# Fitting an antibody Fv to a strand edge and helix of gp17

The site on tail completion protein gp17, from Enterobacterales, poses a mixed chemical problem. A strand edge offers backbone hydrogen bonds, a neighbouring helix presents nonpolar side chains, and acidic residues lie among them. A binder must cover the hydrophobic surface without leaving buried polar groups unpaired.

Target sequence: MLNGQAGQLNNLQIDVYAESIDEARAIRNKARSAIAGLKPTELSETQGYEPDTRLYRATLECQIWQ

Starting Fv: VH: EVQLVESGGGVVQPGGSLRLSCAASGFTVSNYTMHWVRQAPGKGLEWVSVILIGAGLTYYADSVKGRFSISRDDSKNSLYLQMNSLRTEDTALYYCAKGDDDSRYRRISINYGMNVWGQGTTVTVSS VL: QSVLTQPPSASGTPGQRVTISCSGSSSNVLSLLRNWYQQLPGTAPKLLIYSNYNRPSGVPDRFSGSKSGTSASLAISGLQSEDEADYYCAALAGIFQSVFGGGTKLTVL

Predicted complex (target, then binder):
């Protein structure tokens, strides 16, 4: 089914790693601002802890028309 | 095999222009964060520019901002650096490099480094 | 003028442990994570350590990273003659923007 959209929808995932969750989230906020010009949709922000590397991860997922 | 090959270096006068090319094989350039890094003779590494996955947001070192332009051409699987208003301090070996991303899902891992490098192409700016 | 300060040189003998420091300012870098690159004479740089501690596949475990505050170190244990190279630390200076330290020339005596 076509919704009248031109171009192609692409998924983008940005992972930020840091030694604290606060640092990871702060850098993710800067990443979100930096990609605003791509007009991202379906924004989802998650976070977790990576036991193998002992780093916190803050993730931004979105869709970009191109 | 994953490979990057730079070309287009040469000798140019101050104020001149030059366009560098970086041909990629073994991966699709538009699926990765791609960088230019330079090294003046006898000096250290200097990060120059980056182009991000997808639509290609671009960032530049302050020393080249407004004079250099990074781009890519998906049909040729290539990265470019357009250098305008060249100065003697731009003399260097120019490397292209691939970000250390898992691009199978268009993922950018911030600050994970540059895991594939070309051999470089030499730019000399002199009168 | 480097945002990241490294000693210009270091040396050791085969079998020794050598460390190379990388000092940064929290006001000049966005992240506390550091990457390390090895550049053998006449070759392109090679990623050696990422995110302070992690080795890419193929990097021997005698290379290790550590961090204390805004300062990071690369350690090379069991020093070998082929470790004679230039070593660079790198960090995130702004979002998606990298910066390198000035580099350290390691001589194996």
């Amino acid at each position: 089914m076509l919704n009248g959209q031109a171009g192609q929808l692409n998924n983008l995932q940005i992972d930020v790693y840091a030694e604290s969750i606060d640092e990871a989230r702060a850098i993710r906020n800067k990443a979100r601002s930096a990609i605003a010009g791509l007009k991202p949709t379906e924004l989802s922000e998650t976070q977790g802890y990576e036991p193998d590397t002992r780093l916190y991860r803050a993730t931004l997922e979105c869709q970009i028309w191109q | 095999e994953v490979q990057l090959v730079e070309s287009g270096g040469g000798v140019v006068q101050p104020g001149g222009s030059l366009r560098l090319s970086c041909a990629a094989s073994g991966f699709t350039v538009s699926n990765y964060t791609m960088h230019w890094v330079r090294q003046a003779p006898g000096k250290g590494l200097e990060w120059v520019s980056v182009i991000l996955i997808g639509a290609g947001l671009t960032y530049y070192a302050d020393s080249v901002k407004g004079r250099f332009s990074i781009s890519r051409d998906d049909s040729k699987n290539s990265l470019y650096l357009q250098m305008n208003s060249l100065r003697t301090e731009d003399t260097a070996l120019y490397y292209c490099a691939k970000g250390d991303d898992d691009s199978r899902y268009r993922r950018i891992s911030i600050n994970y480094g540059m895991n594939v490098w070309g051999q470089g192409t030499t730019v000399t700016v002199s009168s | 003028q480097s945002v990241l300060t490294q000693p210009p040189s270091a040396s050791g003998t085969p079998g020794q442990r050598v460390t190379i420091s990388c000092s940064g300012s929290s006001s000049n870098v966005l992240s506390l994570l550091r990457n390390w690159y090895q550049q053998l004479p006449g070759t392109a740089p090679k990623l050696l350590i990422y995110s302070n501690y992690n080795r890419p596949s193929g990097v021997p475990d005698r290379f290790s990273g550590s961090k204390s505050g805004t300062s990071a170190s690369l350690a090379i244990s069991g020093l070998q003659s082929e470790d004679e190279a230039d070593y660079y630390c790198a960090a995130l200076a702004g979002i998606f923007q990298s910066v390198f330290g000035g580099g350290t020339k390691l001589t194996v005596l």

All structures, gains, losses and neutral outcomes described here are computed rather than measured. Binder residues carry H: (heavy) or L: (light), target residues have no prefix, and numbering is sequential along each chain.

Initially, CDR-H3 pairs with the target strand through the backbones of H:Ile108 and H:Ile110. CDR-H2, CDR-L1 and CDR-L3 meet the helix, while CDR-L2 reaches Glu19. Each trial modifies the parent sequence, meaning the best design so far.

## 1. L:L32S/L:L33P

With L:L32S/L:L33P in CDR-L1, predicted binding is far weaker. L:Ser32 gives up the packing and backbone hydrogen bond that leucine makes with Glu23, although L:Pro33 keeps Tyr17 and adds Leu55. L:Leu30 also leaves Ile27, and L:Tyr53 loses its bond to Glu19. Proline may distort the loop, but neither swap is tested alone.

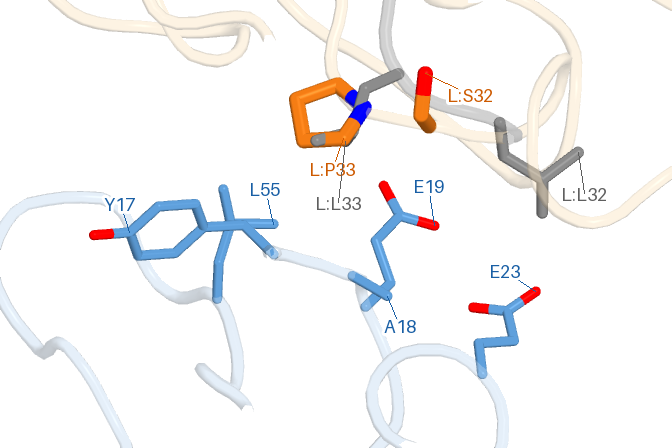
L:L32S/L:L33P near Tyr17, Glu23 and Leu55, with old side chains gray, new ones orange and target residues blue. Each close-up shows one of several predicted models, with close polar atoms joined by dashes; the discussion ignores those that don't recur across predictions.

## 2. H:R106K/L:I95Y

The H:R106K/L:I95Y design scores far below the parent sequence. In CDR-H3, H:Lys106 gains a backbone hydrogen bond with Gln13. In CDR-L3, L:Tyr95 retains Lys30 but trades Ala31 for Ala34. These contacts do not explain so large a drop, though an aromatic ring may fit poorly against the helix.

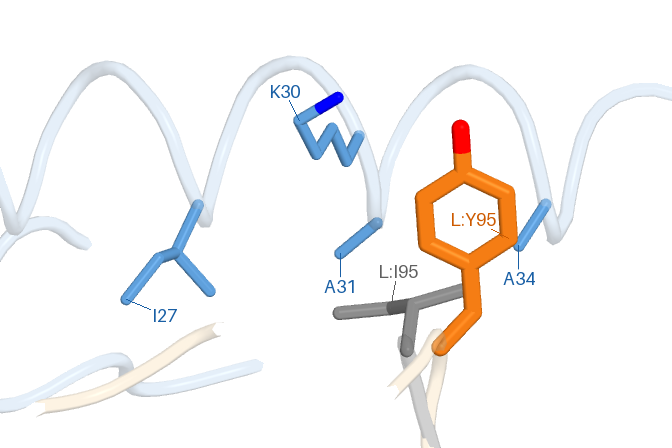
L:I95Y beside Ile27, Lys30, Ala31 and Ala34.

## 3. H:R106Q/H:S109R/H:I110L/L:L32N

Combining H:R106Q/H:S109R/H:I110L/L:L32N leaves predicted binding about level. H:Gln106 remains peripheral, H:Arg109 rests against Tyr17, and H:Leu110 preserves the strand contacts of isoleucine. L:Asn32 only grazes Glu23, and H:Ala55 loses Leu38. Small gains and losses may cancel, and the starting design remains the parent sequence.

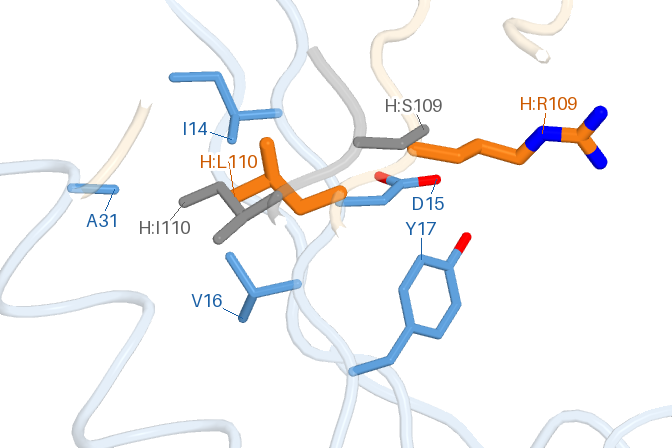
H:S109R/H:I110L along Ile14, Asp15, Val16 and Tyr17.

## 4. H:S109R/L:I95V

The pair H:S109R/L:I95V is predicted to improve binding and is carried forward. H:Arg109, like the serine before it, merely brushes Asp15 and Tyr17. L:Val95 keeps Ala31 and releases Lys30. Elsewhere, H:Tyr59 now lies against Ala34 and bonds to its backbone, L:Phe96 reaches Ile14, and L:Asn52 loses its bond to Glu19. The smaller valine may let neighbouring residues settle closer, although the benefit belongs to the pair.

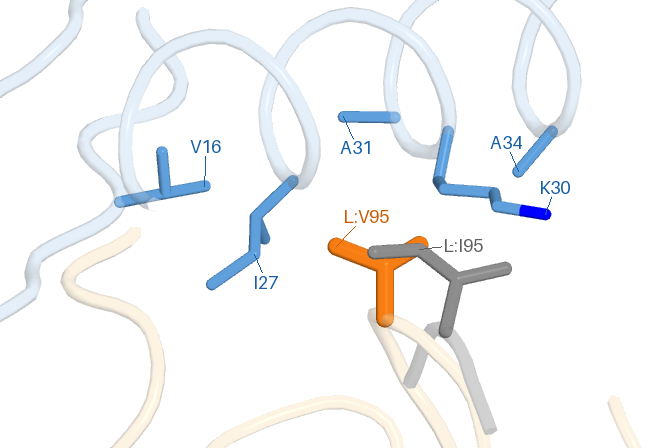
L:I95V with Val16, Lys30, Ala31 and Ala34.

## 5. H:A55V/H:G56N/H:L57E/L:P56A

H:A55V/H:G56N/H:L57E/L:P56A scores above the parent sequence and replaces it. In CDR-H2, H:Val55 sits against Ile64 and Gln66, which alanine hardly reaches, and H:Asn56 adds a backbone hydrogen bond to Gln66. H:Glu57 keeps Leu38 but loses Ile35. Position L:56 stays off the target. Fuller coverage of the strand bearing Ile64 and Gln66 plausibly explains the gain, though no swap is isolated.

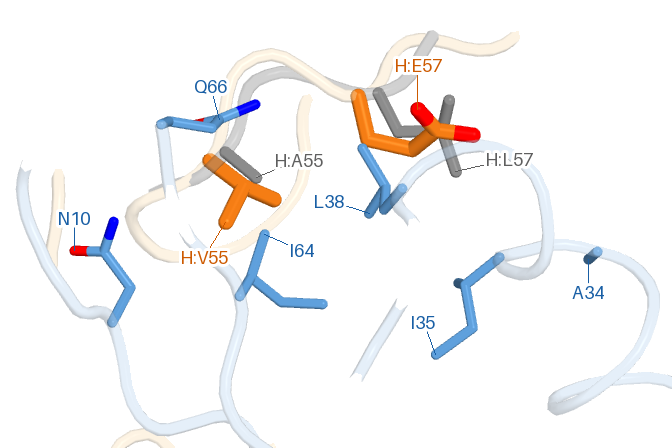
H:A55V/H:L57E near Ile35, Leu38, Ile64 and Gln66.

## 6. H:R106N/H:R107S/L:L32H/L:L33W

The variant H:R106N/H:R107S/L:L32H/L:L33W is a poorer predicted binder. H:Ser107 replaces a salt bridge to Asp15 with a hydrogen bond, H:Asn106 adds a bond to the Asn11 backbone, and L:His32 stays marginal. L:Trp33 spreads over Val16, Tyr17, Ala18, Glu23 and Ile27 but loses Leu55, which leucine contacts in the current parent sequence. Broader contact apparently need not mean a better fit.

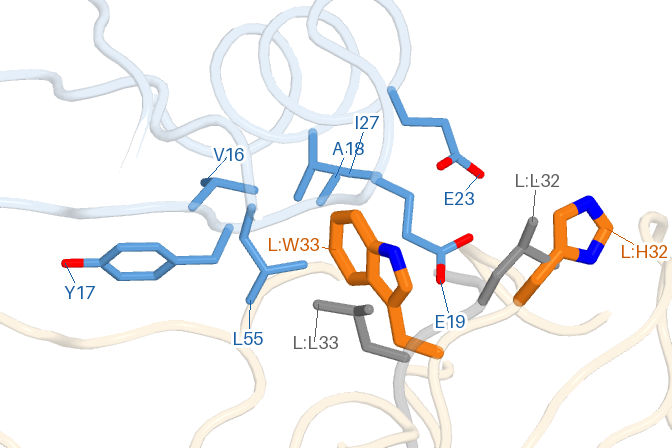
L:L32H/L:L33W among Val16, Tyr17, Glu23, Ile27 and Leu55.

## 7. H:R104E/H:I110V

Predicted binding is essentially unchanged by H:R104E/H:I110V, and neither swap is kept. The charge reversal at H:104 falls on a residue with no lasting target contact. H:Val110, shorter by a carbon, loses Ile14 but retains Val16 and the backbone bond with Asp15, which may be enough at this position.

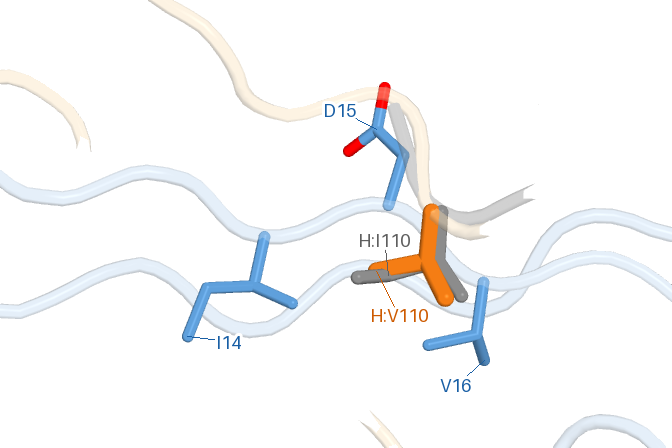
H:I110V against Ile14, Asp15 and Val16.

## 8. H:N56D/H:I110T/H:Y112Q/L:F96L

Together, H:N56D/H:I110T/H:Y112Q/L:F96L are predicted to impair binding severely. H:Asp56 and H:Thr110 preserve their backbone bonds, though threonine's packing is limited to Val16. H:Gln112 no longer holds Tyr17, and L:Leu96 loses the patch formed by Ile14, Ala34 and Ile35. Removing the aromatic rings probably leaves nonpolar surface uncovered, but their effects cannot be separated from those of the other swaps.

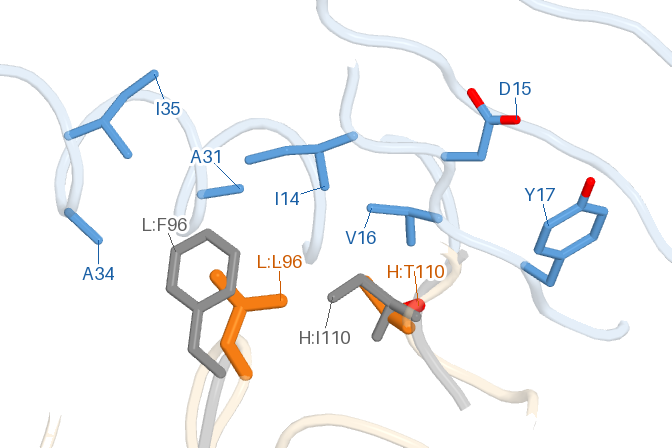
H:I110T/L:F96L with Ile14, Val16, Ala34 and Ile35.

## 9. H:Y105G/H:I110V

H:Y105G/H:I110V scores level with the parent sequence, which is retained. H:Tyr105 only skims Gln13, so glycine removes little from the interface. H:Val110 again gives up Ile14 while staying paired with Asp15, supporting the view that this position accepts modest changes in aliphatic shape.

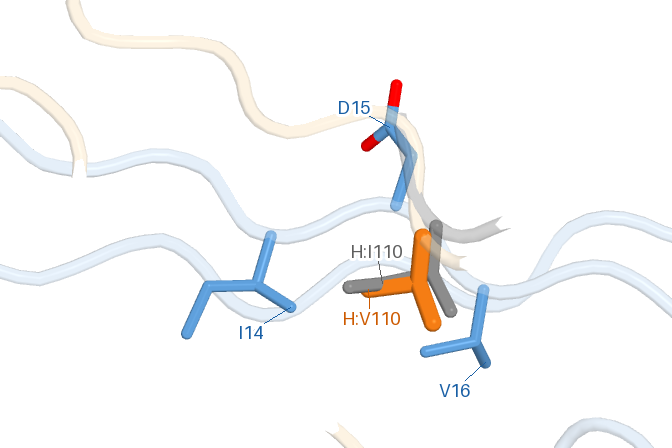
H:I110V beside the target segment from Ile14 to Val16.

## 10. H:R106Y/L:L33I

By the score, H:R106Y/L:L33I is inferior. H:Tyr106 maintains the backbone bond with Gln13. L:Ile33, however, only grazes Tyr17 and Ala18, whereas leucine nestles against Tyr17 and Leu55. New contacts from H:Asn111 and L:Val29 do not compensate. Because isoleucine is an isomer of leucine, shape at L:33 may matter beyond hydrophobicity, although the tyrosine could also contribute.

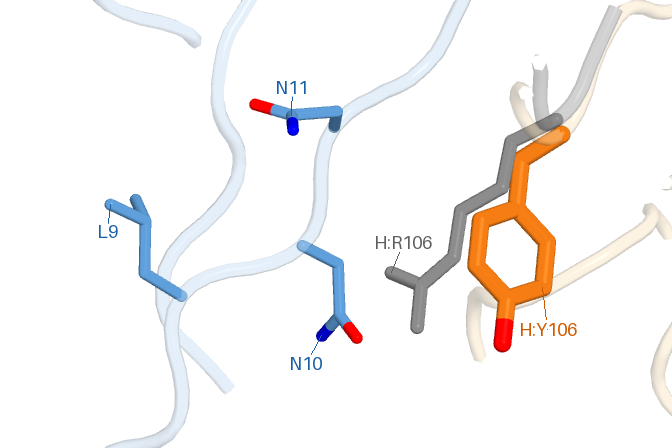
H:R106Y near Leu9, Asn10 and Asn11.

## 11. L:S31N/L:L33F/L:N52L/L:F96Y

The swaps L:S31N/L:L33F/L:N52L/L:F96Y give a much poorer predicted binder. The Fv adopts a different pose, with L:Asn31 and L:Leu52 off the target. L:Phe33 meets Val16 and Ile27 instead of Tyr17 and Leu55. L:Tyr96 leaves the phenylalanine's patch for Leu12 and Gln66, hydrogen bonding to the latter. A hydroxyl may be unwelcome in the original nonpolar site, but the rearrangement obscures individual causes.

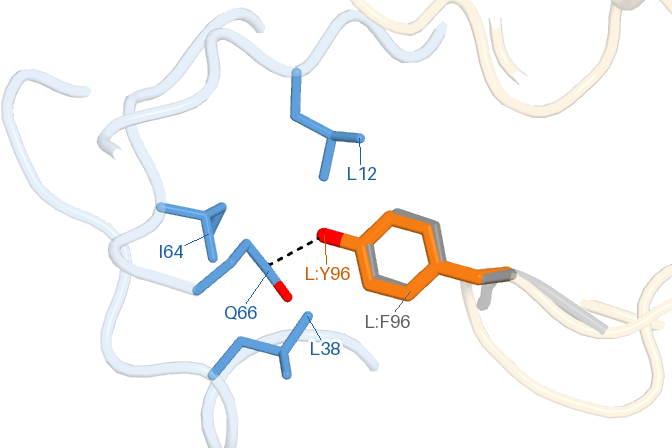
L:F96Y near Leu12, Leu38, Ile64 and Gln66, with the old binder laid onto the new pose.

## 12. L:L32R/L:L33W

Predicted binding is weaker with L:L32R/L:L33W. L:Arg32 forms no salt bridge with nearby Glu23. L:Trp33 again covers a broad surface at the expense of Leu55, and here also bonds to the Tyr17 backbone. Meanwhile, H:Arg106 loses its bond with Gln13 and H:Ile108 leaves Leu12. Those CDR-H3 losses also occur in neutral trial 7, so the fit of tryptophan is the likelier cause.

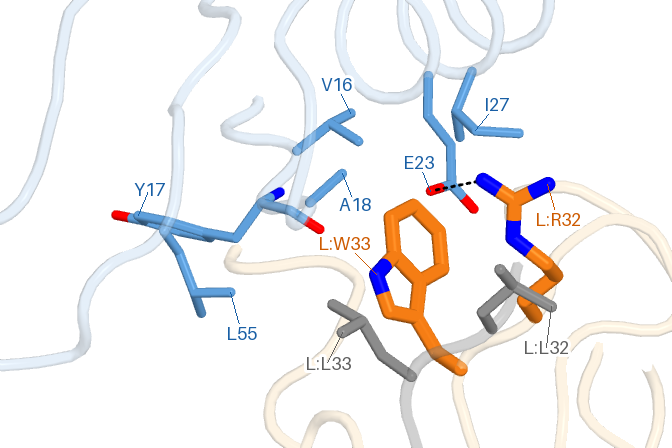
L:L32R/L:L33W with Tyr17, Ala18, Glu23, Ile27 and Leu55.

## 13. H:V55I/L:L32F

Introducing H:V55I/L:L32F has little effect on the score, and the parent sequence stands. H:Ile55 keeps Ile64 and Gln66 and extends to Asn10, while L:Phe32 remains at the fringe of Glu23. Both positions seem to have room for extra bulk without profiting from it.

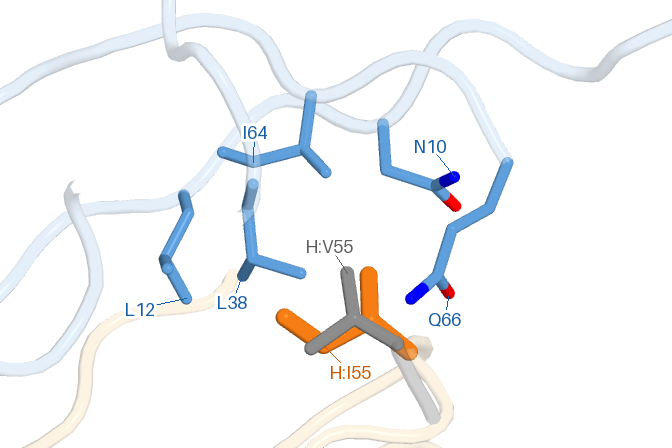
H:V55I beside Asn10, Ile64 and Gln66.

## 14. H:Y105Q/H:Y112L/L:Y53L/L:V95R

The design carrying H:Y105Q/H:Y112L/L:Y53L/L:V95R is far inferior by the score. H:Leu112 loses Tyr17, L:Arg95 loses Ala31, and L:Leu53 exchanges a hydrogen bond to Glu19 for packing against Ala18 and Leu55. H:Gln105 gains a backbone bond to Asn11, but the pose shifts and CDR-H2 loosens from Ile64 and Gln66. The missing ring at H:112 and a long, charged residue at the nonpolar L:95 site are both plausible causes.

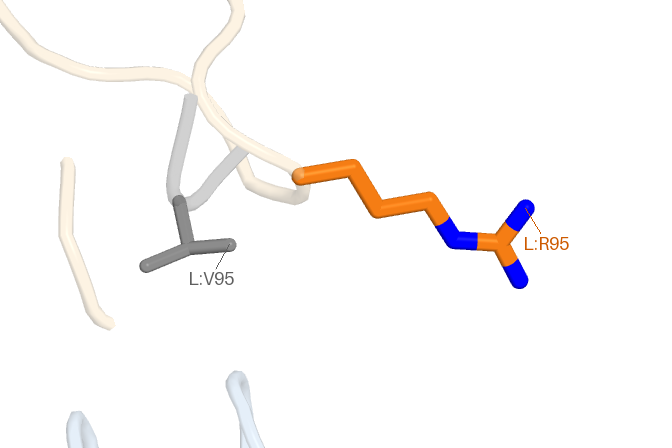
L:V95R, with the old binder laid onto the new pose and no target residue near enough to draw.

## 15. H:R107N/L:N54L

H:R107N/L:N54L is about neutral for predicted binding and is not adopted. H:Asn107 stays against Gln13 but forfeits the Asp15 salt bridge, while L:Leu54 contacts Thr53 as asparagine does. The salt bridge therefore appears dispensable, although new packing by H:Arg109, L:Leu32 and L:Leu33 may offset its loss.

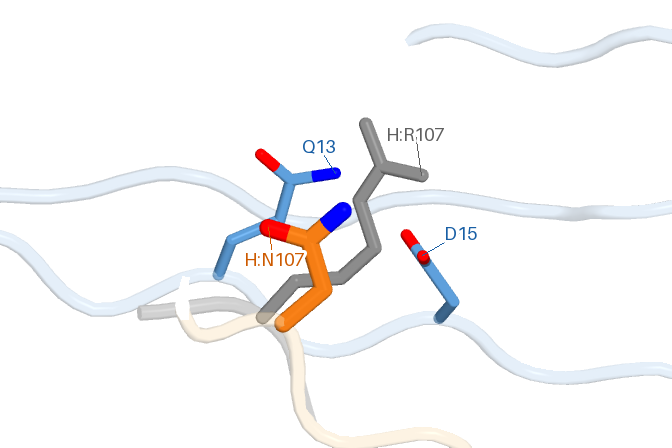
H:R107N next to Gln13 and Asp15.

## The resulting design and the target's preferences

The best design comes from trial 5. It scores above the start, has a confidently predicted interface, and carries H:A55V/H:G56N/H:L57E/H:S109R/L:P56A/L:I95V.

Final Fv: VH: EVQLVESGGGVVQPGGSLRLSCAASGFTVSNYTMHWVRQAPGKGLEWVSVILIGVNETYYADSVKGRFSISRDDSKNSLYLQMNSLRTEDTALYYCAKGDDDSRYRRIRINYGMNVWGQGTTVTVSS VL: QSVLTQPPSASGTPGQRVTISCSGSSSNVLSLLRNWYQQLPGTAPKLLIYSNYNRASGVPDRFSGSKSGTSASLAISGLQSEDEADYYCAALAGVFQSVFGGGTKLTVL

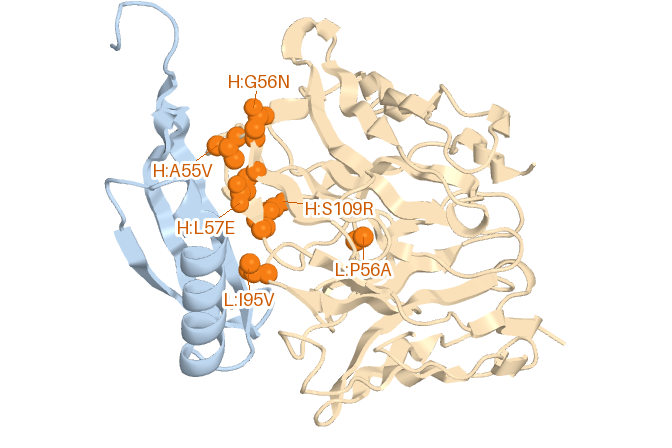
The whole final complex, with the target pale blue, the binder pale orange and side chains that differ from the start as orange spheres.

The predictions favor a CDR-H3 backbone paired with Gln13 and Asp15, with aliphatic side chains at H:108 and H:110 covering Leu12, Ile14 and Val16. Isoleucine, leucine and valine all serve at H:110. Around this core they favor H:Tyr112 on Tyr17, L:Phe96 between Ile14 and the helix, and L:Leu33 against Tyr17 and Leu55. A compact aliphatic residue suits L:95 opposite Ala31, and valine or isoleucine suits H:55 beside Ile64 and Gln66. Polar links from H:Asn56 to Gln66, H:Tyr59 to Ala34, and L:Tyr53 and L:Lys67 to Glu19 accompany this packing.

Because the swaps come in groups, the cautions are inferences. The predictions disfavor replacing L:Leu33, even with residues that touch more surface, altering H:Tyr112 or L:Phe96, and placing a bulky or charged side chain at L:95.